Shaping a minibinder for a phage gp6-like head-tail connector protein

The binder covers a largely helical surface of its target, a phage gp6-like head-tail connector protein. Alanines, valines, leucines and phenylalanines make up much of this surface, interspersed with charged and polar residues and a few loop positions.

Target sequence: MVTGQDVADFLGQGDDEQLVALAGQSVTIITAMARSYTRGNGFDDFGANDEIAAVITAATARLVANPEQLRVTIGGVQTDGFQGWTLAELFVLNRYRARIR

Starting binder, 76 residues in three helices: SEDEERAVRMALARMRRSLARMKETFRESKKGGLSSKETRRRIIAMLQEDEEDFVRELEESDDDLMEEVRRVLRRR

Folding the sequences together gives this model.
């Protein structure tokens, strides 16, 4: 499972307790959005697989880069810093929107 | 499809590169004493550049990948 500490560490900011906390709040929201987008595909009891985890990490890092403009609503995120998935993120996530069994 | 697999590989590589660039931007901004606002502006600009570069990479690959790009954009 991707954590706020993981995201902060990737940014070289693991010592910034405020950034770690913000990343933790953000990663929870981003993980929920990814899980919803893929309808749970690619997730198990331990969290997202490696490809979706990369998406979650990248999207969370983008979001925390603009914390003053963060406005997040559940299920319909609209912030100045988060305007939805990037093209690269969508290519990965769409692999997991295949047909439901 | 084979085009989807290639696009996913390119996307993963792009995301790794973007994370590395964000890390470097944070490091340089703190070293240079930049405000949080200026640091964010640099990261936002870098992210926009990365998206544009990724589209260019897909365009240069072949026409089949561009059809996949158009399909993905319709799903946004």
């Amino acid at each position: 499972m991707v954590t706020g500490q993981d995201v902060a560490d990737f940014l070289g900011q693991g010592d910034d307790e405020q950034l770690v906390a913000l990343a933790g709040q953000s990663v929870t929201i981003i993980t929920a959005m990814a899980r919803s987008y893929t309808r749970g595909n690619g997730f198990d009891d331990f969290g997202a697989n490696d490809e979706i985890a990369a998406v979650i990490t990248a999207a969370t890092a983008r979001l925390v880069a603009n914390p003053e403009q963060l406005r997040v609503t559940i299920g319909g995120v609209q912030t100045d810093g988060f305007q939805g998935w990037t093209l690269a993120e969508l290519f990965v996530l769409n692999r997991y929107r295949a047909r439901i069994r | 499809s084979e085009d989807e697999e290639r696009a996913v590989r390119m996307a993963l590589a792009r995301m790794r590169r973007s994370l590395a660039r964000m890390k470097e931007t944070f490091r340089e901004s703190k070293k240079g004493g930049l405000s949080s606002k200026e640091t964010r502006r640099r990261i936002i600009a870098m992210l926009q550049e990365d998206e544009e570069d990724f589209v260019r990479e897909l365009e240069e690959s072949d026409d089949d990948l561009m059809e996949e790009v158009r399909r993905v954009l319709r799903r946004r």

All structures and effects described here are model predictions, untested by experiment. Each mutant is built on and compared with the parent, the best design up to that point.

Problem. Is p.Val8Leu/p.Arg40Ala/p.Phe54Leu predicted to weaken or strengthen the binder's grip?

Solution. Weaken it greatly, so the parent stays. In the parent, Val8 lies against target Arg95, Arg40 against target Ala65, Asn66 and Pro67, and Phe54 against target Leu87, Ala88 and Phe91. The mutant cannot be placed reliably on the target, and no single substitution can be blamed.

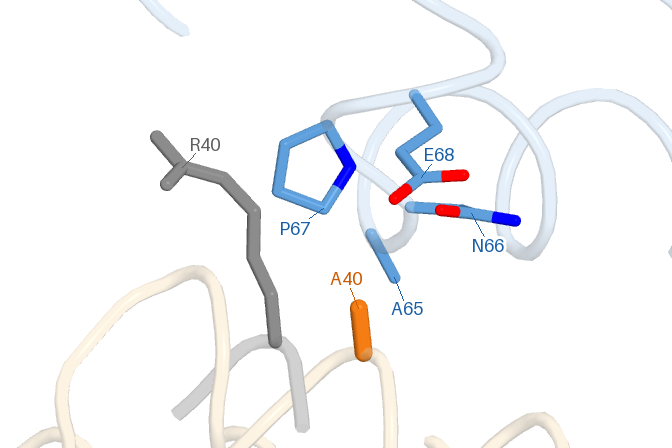
The p.Arg40Ala site, with the old side chain gray, the new one orange, and target Ala65, Asn66, Pro67 and Glu68 blue. Each close-up shows one of several predicted models, with close polar atoms joined by dashes; the description keeps to bonds found in a majority of the models.

Problem. Does p.Arg40Ala alone cost any predicted binding?

Solution. No, predicted binding improves, and this mutant becomes the parent. Alanine only grazes target Ala65, Asn66 and Pro67, where arginine made fuller contact. A long, charged side chain may fit poorly beside these uncharged residues. The previous loss therefore probably involves p.Val8Leu, p.Phe54Leu or both.

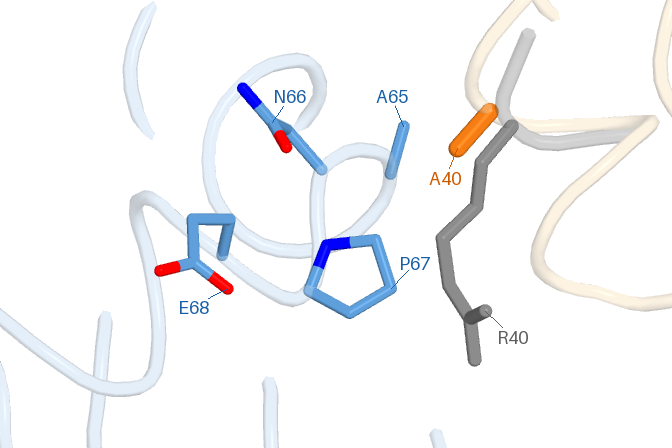
The p.Arg40Ala site beside target Ala65, Asn66, Pro67 and Glu68.

Problem. With p.Thr39Arg, is modelled binding tightened or loosened?

Solution. Tightened, by the look of it, and the substitution is carried forward. Threonine, in the binder's second helix, has no consistent partner on the target, while arginine just reaches target Val64 and Ala65. Its length may help, but such light contact does not fully explain the gain.

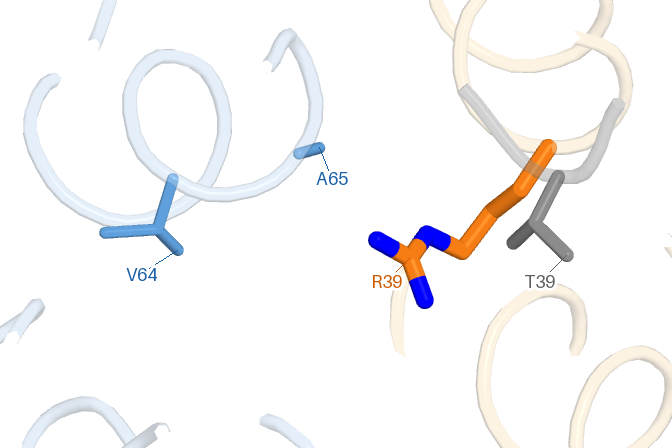
The p.Thr39Arg site beside target Val64 and Ala65.

Problem. Does p.Glu5Phe/p.Arg39Lys/p.Leu58Glu push the computed affinity up or down?

Solution. Far down, and the parent is kept. No dependable complex emerges. The substitutions remove the acid that pairs with target Arg95, shorten the side chain near target Val64 and Ala65, and replace a leucine touching target Phe91 with a charged residue. Losing a salt bridge and burying an acid are both plausible costs.

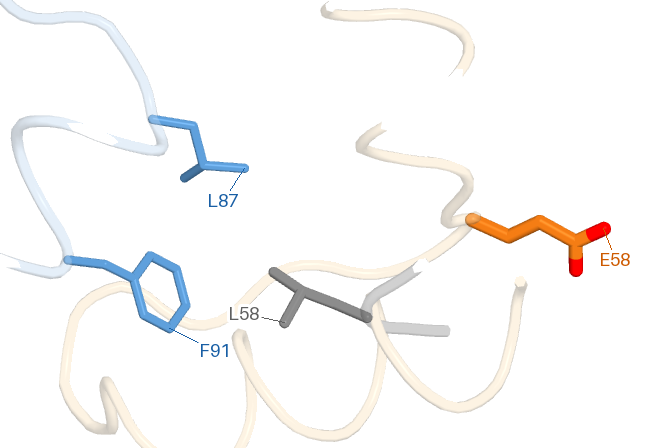
The p.Leu58Glu site, overlaid on the parent's pose, with target Leu87 and Phe91.

Problem. Would the p.Val8Phe mutant be expected to bind better or worse than the parent?

Solution. Worse, so valine stays. In the first helix, Val8 touches target Arg95, and phenylalanine additionally reaches target Glu51 and Val92. However, the binder's terminal Arg76 loses contact with target Thr86 and Leu90. The ring may shift the binder, gaining local contact at the expense of overall fit.

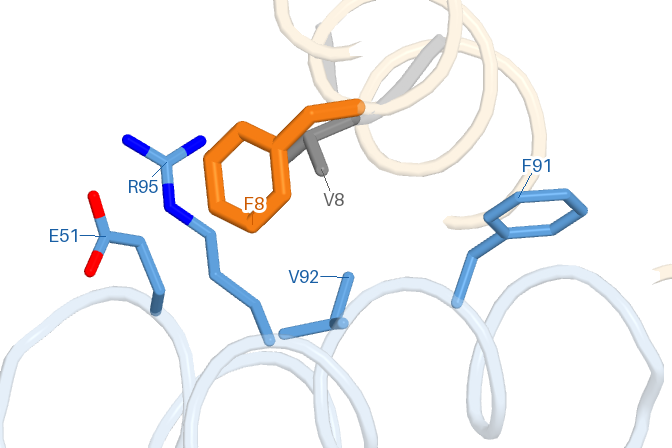
The p.Val8Phe site with target Glu51, Phe91, Val92 and Arg95.

Problem. In deciding what to keep, should we expect p.Leu12Tyr/p.Met22Phe/p.Arg76Tyr to bind worse than the parent?

Solution. Yes, far worse by prediction, and it is dropped. The parent's Leu12 meets target Glu51 and Val92, and its Met22 meets target Ala61 and Arg62. Its Arg76 hydrogen-bonds to the backbone of target Trp85 and lies along Thr86 and Leu90. The new rings may crowd these sites, but the mutant's placement is too uncertain to tell.

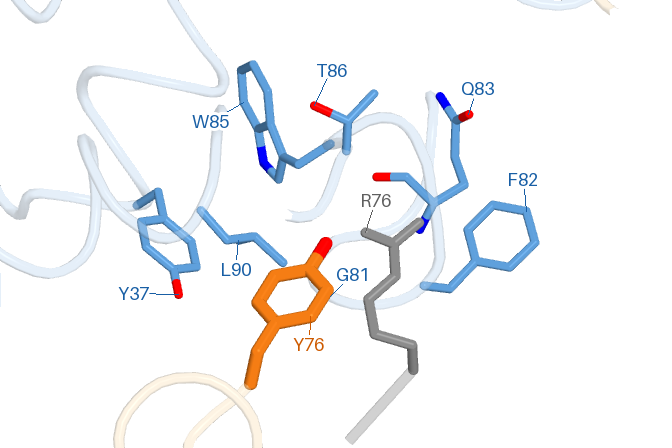
The p.Arg76Tyr site, overlaid on the parent's pose, with target residues including Trp85, Thr86 and Leu90.

Problem. Does p.Leu12Tyr/p.Leu47Glu/p.Glu68Met weaken or strengthen the predicted grip?

Solution. It weakens it sharply, and the parent stands. Binder position 12 trades target Glu51 and Val92 for Ala54, while positions 47 and 68 still touch target Arg62 and Phe91, respectively. Elsewhere, binder Met15 loses target Ala58, binder Ile43 loses target Ala65, and binder Glu51 loses its hydrogen bond to the backbone of target Leu87. Although binder Ala40 gains contact with target Asn66, the scattered losses suggest a disturbed fit.

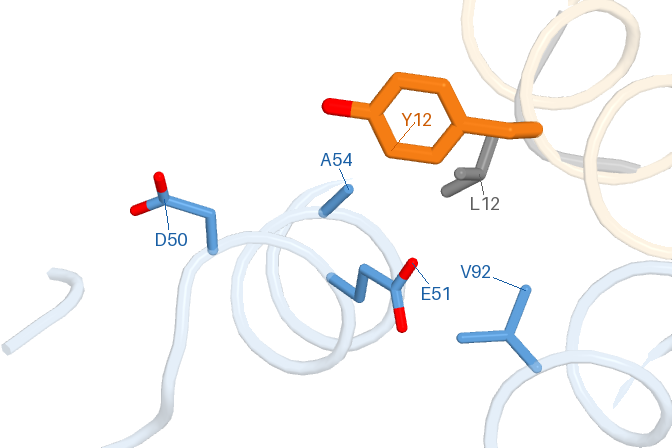
The p.Leu12Tyr site with target Asp50, Glu51, Ala54 and Val92.

Problem. Does p.Lys23Pro cost anything in modelled binding?

Solution. Yes, a great deal, so lysine is retained. Binder Lys23 rests against target Leu11 and Gly12, whereas the mutant has no well-defined position on the target. Proline lacks the backbone amide hydrogen that a helix needs, so it probably distorts the first helix as well as removing the lysine's contacts.

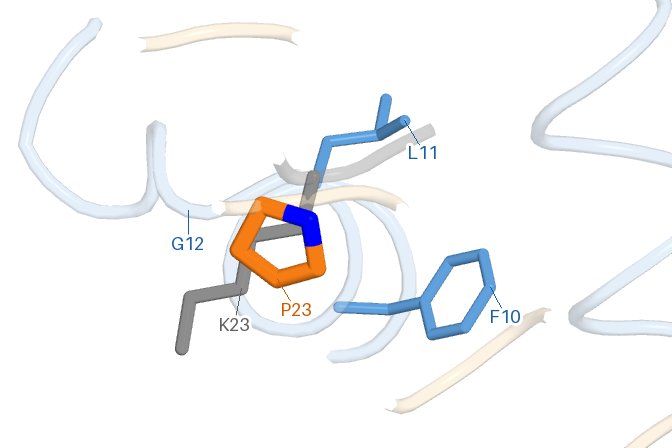
The p.Lys23Pro site with target Phe10, Leu11 and Gly12.

Problem. With p.Ala7Arg/p.Ala11Gly/p.Glu68Tyr, is predicted binding tightened or loosened?

Solution. Tightened, it appears, and all three substitutions enter the parent. Binder Arg7 keeps alanine's contact with target Phe91. Binder Gly11 skims target Ala88, Phe91 and Val92, where alanine sat against Ala88. In the third helix, Tyr68 retains target Phe91 and adds a hydrogen bond to target Asn94. Binder Glu4 gains a salt bridge to target Arg95 and binder Val8 reaches target Val92, while binder Leu12 and Arg76 release target Glu51 and Thr86, respectively. Tyrosine's ring and hydroxyl seem suited to their aromatic and polar neighbours, but the credit belongs to the set.

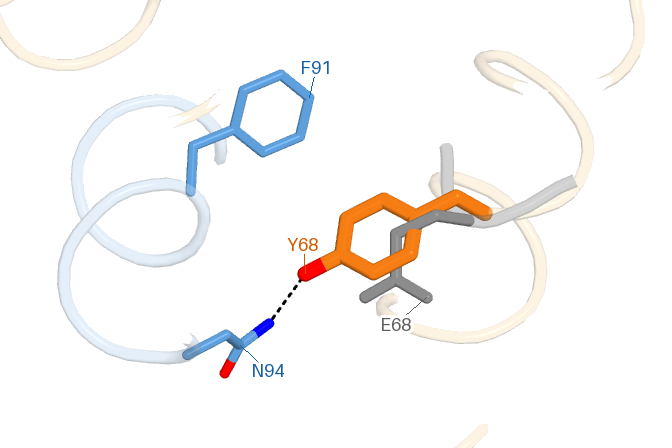
The p.Glu68Tyr site with target Phe91 and Asn94.

Problem. On this parent, does p.Val8Phe push the expected affinity up or down?

Solution. Down, and valine stays again. The ring keeps target Val92 and Arg95 and adds target Glu51, and binder Leu12, Arg14 and Met15 also pick up contacts. Yet binder Glu4 loses its salt bridge to target Arg95, and Met15 loses target Val92. In both backgrounds, bulk here seems to displace useful interactions elsewhere.

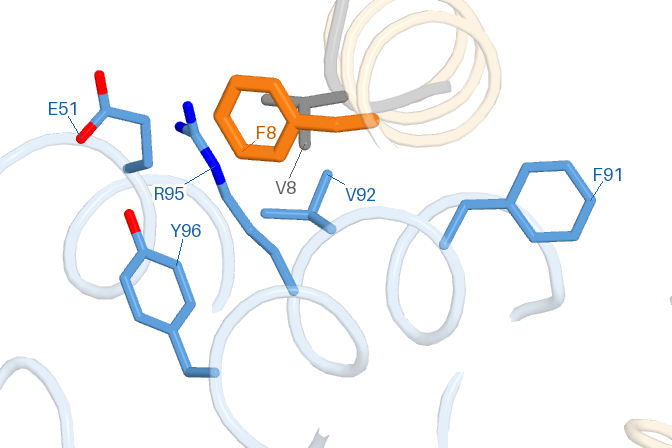
The p.Val8Phe site with target Glu51, Phe91, Val92, Arg95 and Tyr96.

Problem. Is the p.Gly11Leu mutant predicted to bind better or worse than the parent?

Solution. Much worse, so glycine remains. Binder Gly11 faces target Ala88, Phe91 and Val92, and leucine leaves no convincing bound arrangement. Alanine and glycine are both accommodated here, which suggests that the helices approach too closely for leucine, however hydrophobic the surroundings.

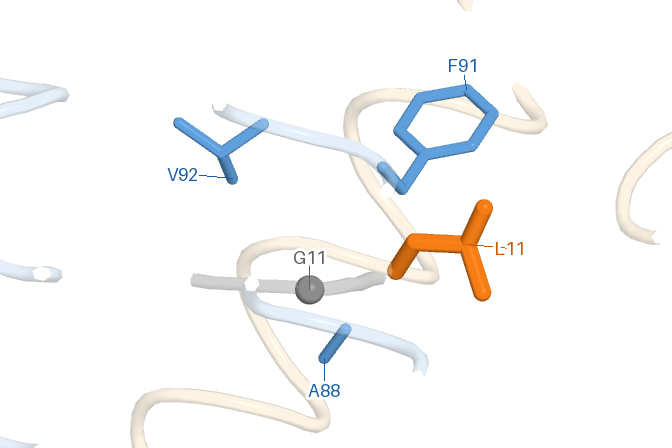
The p.Gly11Leu site with target Ala88, Phe91 and Val92.

Problem. Should we expect a binder carrying p.Glu51Tyr to bind worse than the parent?

Solution. Yes, the predicted loss is large, and the mutant is set aside. Binder Glu51, in the second helix, hydrogen-bonds to the backbone of target Leu87. With tyrosine, the complex cannot be modelled reliably. A carboxylate is a good acceptor for a backbone amide, and the bulky, neutral ring probably cannot reproduce that geometry.

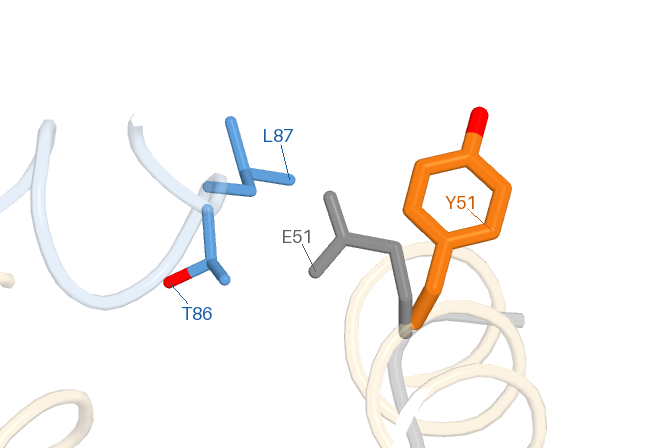
The p.Glu51Tyr site, overlaid on the parent's pose, with target Thr86 and Leu87.

Problem. Does p.Ala40Val weaken or strengthen the computed grip?

Solution. Neither; it is essentially unchanged, and the parent keeps alanine. Both side chains only brush target Ala65 and Asn66. There appears to be room for a small branched residue, but little for it to gain.

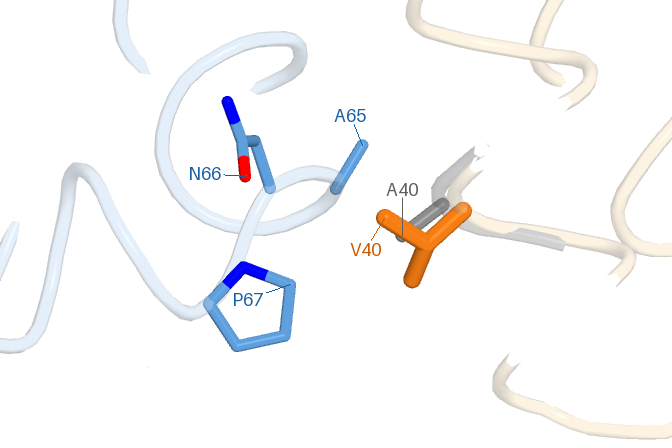
The p.Ala40Val site with target Ala65, Asn66 and Pro67.

Problem. Does p.Glu4Arg/p.Glu5Lys/p.Leu58Tyr cost any predicted binding?

Solution. Yes, much is lost, and the parent stays. Both binder salt bridges to target Arg95 disappear: Arg4 still touches it, now with like charge, while Lys5 disengages. Binder Tyr58 lacks leucine's contact with target Phe91, binder Tyr68 and Val69 also leave that ring, and the hydrogen bond to target Asn94 breaks. New contacts with target Thr86 and Leu87 evidently do not compensate. Charge reversal and poorer packing may both contribute.

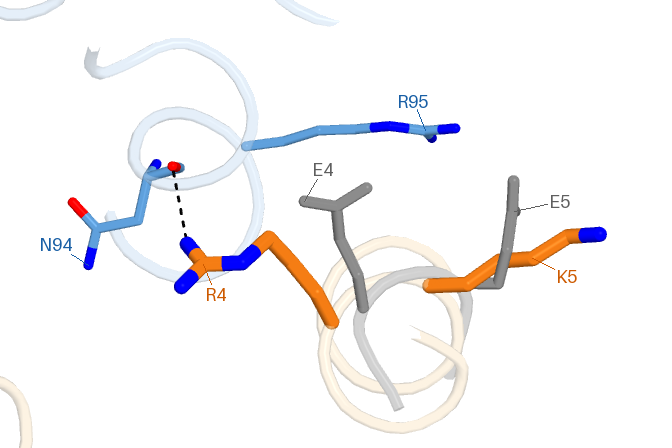
The p.Glu4Arg/p.Glu5Lys sites with target Asn94 and Arg95.

Problem. With p.Leu47Ile, is modelled binding tightened or loosened?

Solution. Seemingly neither, so leucine stays. Either isomer lies against target Arg62 from the second helix. Arginine offers a hydrocarbon stem as well as a charge, which may explain why both nonpolar shapes serve.

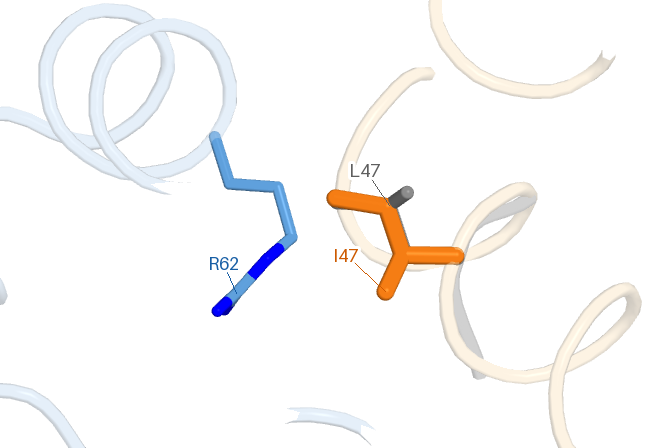
The p.Leu47Ile site with target Arg62.

Problem. Does p.Val8Tyr/p.Ile43Phe/p.Val69Ile move the predicted affinity up or down?

Solution. Steeply down, and none is kept. Binder Tyr8 retains target Val92 and Arg95 and hydrogen-bonds to target Glu51. Binder Phe43 still meets target Ala65, while binder Ile69 keeps target Leu87 but loses Phe91. Despite some new contacts along the first helix, binder Glu4 loses its salt bridge and binder Met15 leaves target Ala58. This echoes p.Val8Phe, although the other substitutions may share responsibility.

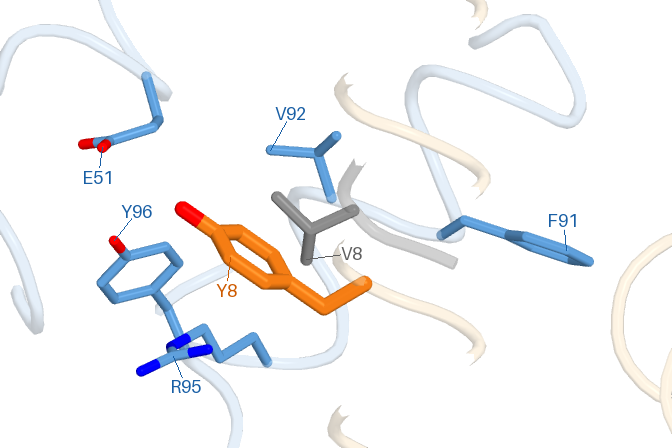
The p.Val8Tyr site with target Glu51, Phe91, Val92, Arg95 and Tyr96.

Problem. Would p.Arg14Tyr/p.Phe26Pro/p.Ile44Met be expected to bind better or worse than the parent?

Solution. Far worse, leaving the parent in place. Binder Tyr14 meets target Ala88 more fully than arginine does, and binder Met44 preserves contact with target Asn66. Binder Pro26, however, gives up phenylalanine's contacts with target Leu11, Gln13 and Ala65. Other first-helix residues lose contacts with target Thr57 and Val92 and gain them with Phe10 and Gly12. Distortion by proline is a likely contributor, though it is not isolated here.

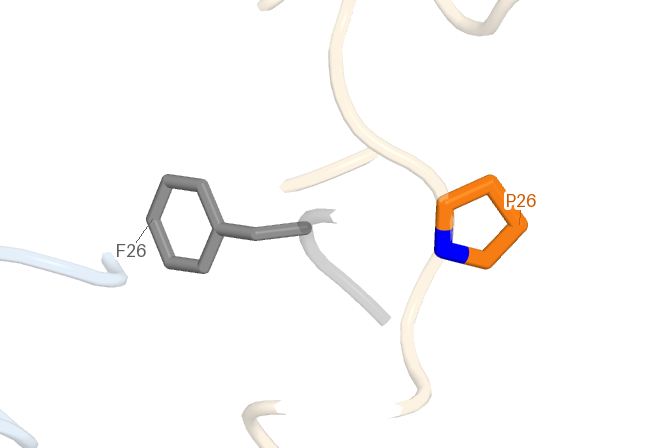
The p.Phe26Pro site, with the parent binder overlaid on the mutant's pose.

The best design overall carries p.Ala7Arg/p.Ala11Gly/p.Thr39Arg/p.Arg40Ala/p.Glu68Tyr. It is predicted to bind far better than the starting binder, with a confidently modelled interface.

Final sequence: SEDEERRVRMGLARMRRSLARMKETFRESKKGGLSSKERARRIIAMLQEDEEDFVRELEESDDDLMEYVRRVLRRR

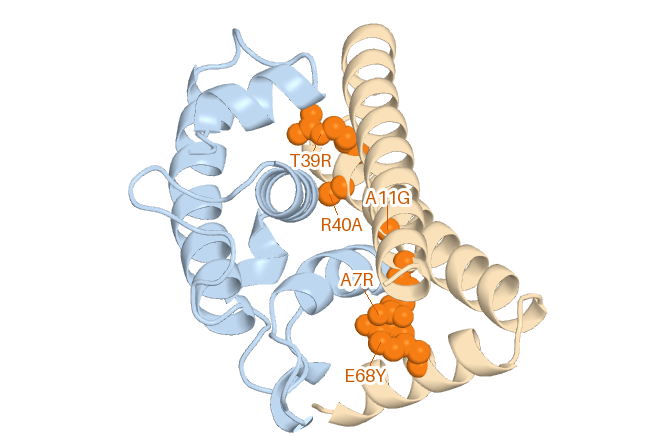
The whole final complex, with the target pale blue, the binder pale orange, and side chains that differ from the start as orange spheres.

The predictions favor a binder that covers target Leu87, Ala88, Phe91 and Val92 with hydrophobic side chains, here Val8, Leu12, Phe54, Leu58, Val69 and Val72. Binder Met15, Leu19, Met22 and Phe26 extend that cover along the target helix bearing Ala58, Ala61 and Ala65. The favored polar partners are acids at binder positions 4 and 5 for target Arg95, and glutamate at binder position 51 for the backbone of target Leu87. Binder Arg7, Gly11 and Tyr68 are favored as a group. In the second helix, the predictions prefer arginine at 39, a small residue at 40, and leucine or isoleucine at 47.

They argue against aromatic bulk at binder position 8, a large residue at 11, tyrosine at 51, and proline within the first helix. Less directly, because the evidence comes from combined substitutions, they disfavor positive charges at 4 and 5 and glutamate or tyrosine at 58. On this target, the models favor preserving a close helical fit and its polar anchors over adding contacts that displace them.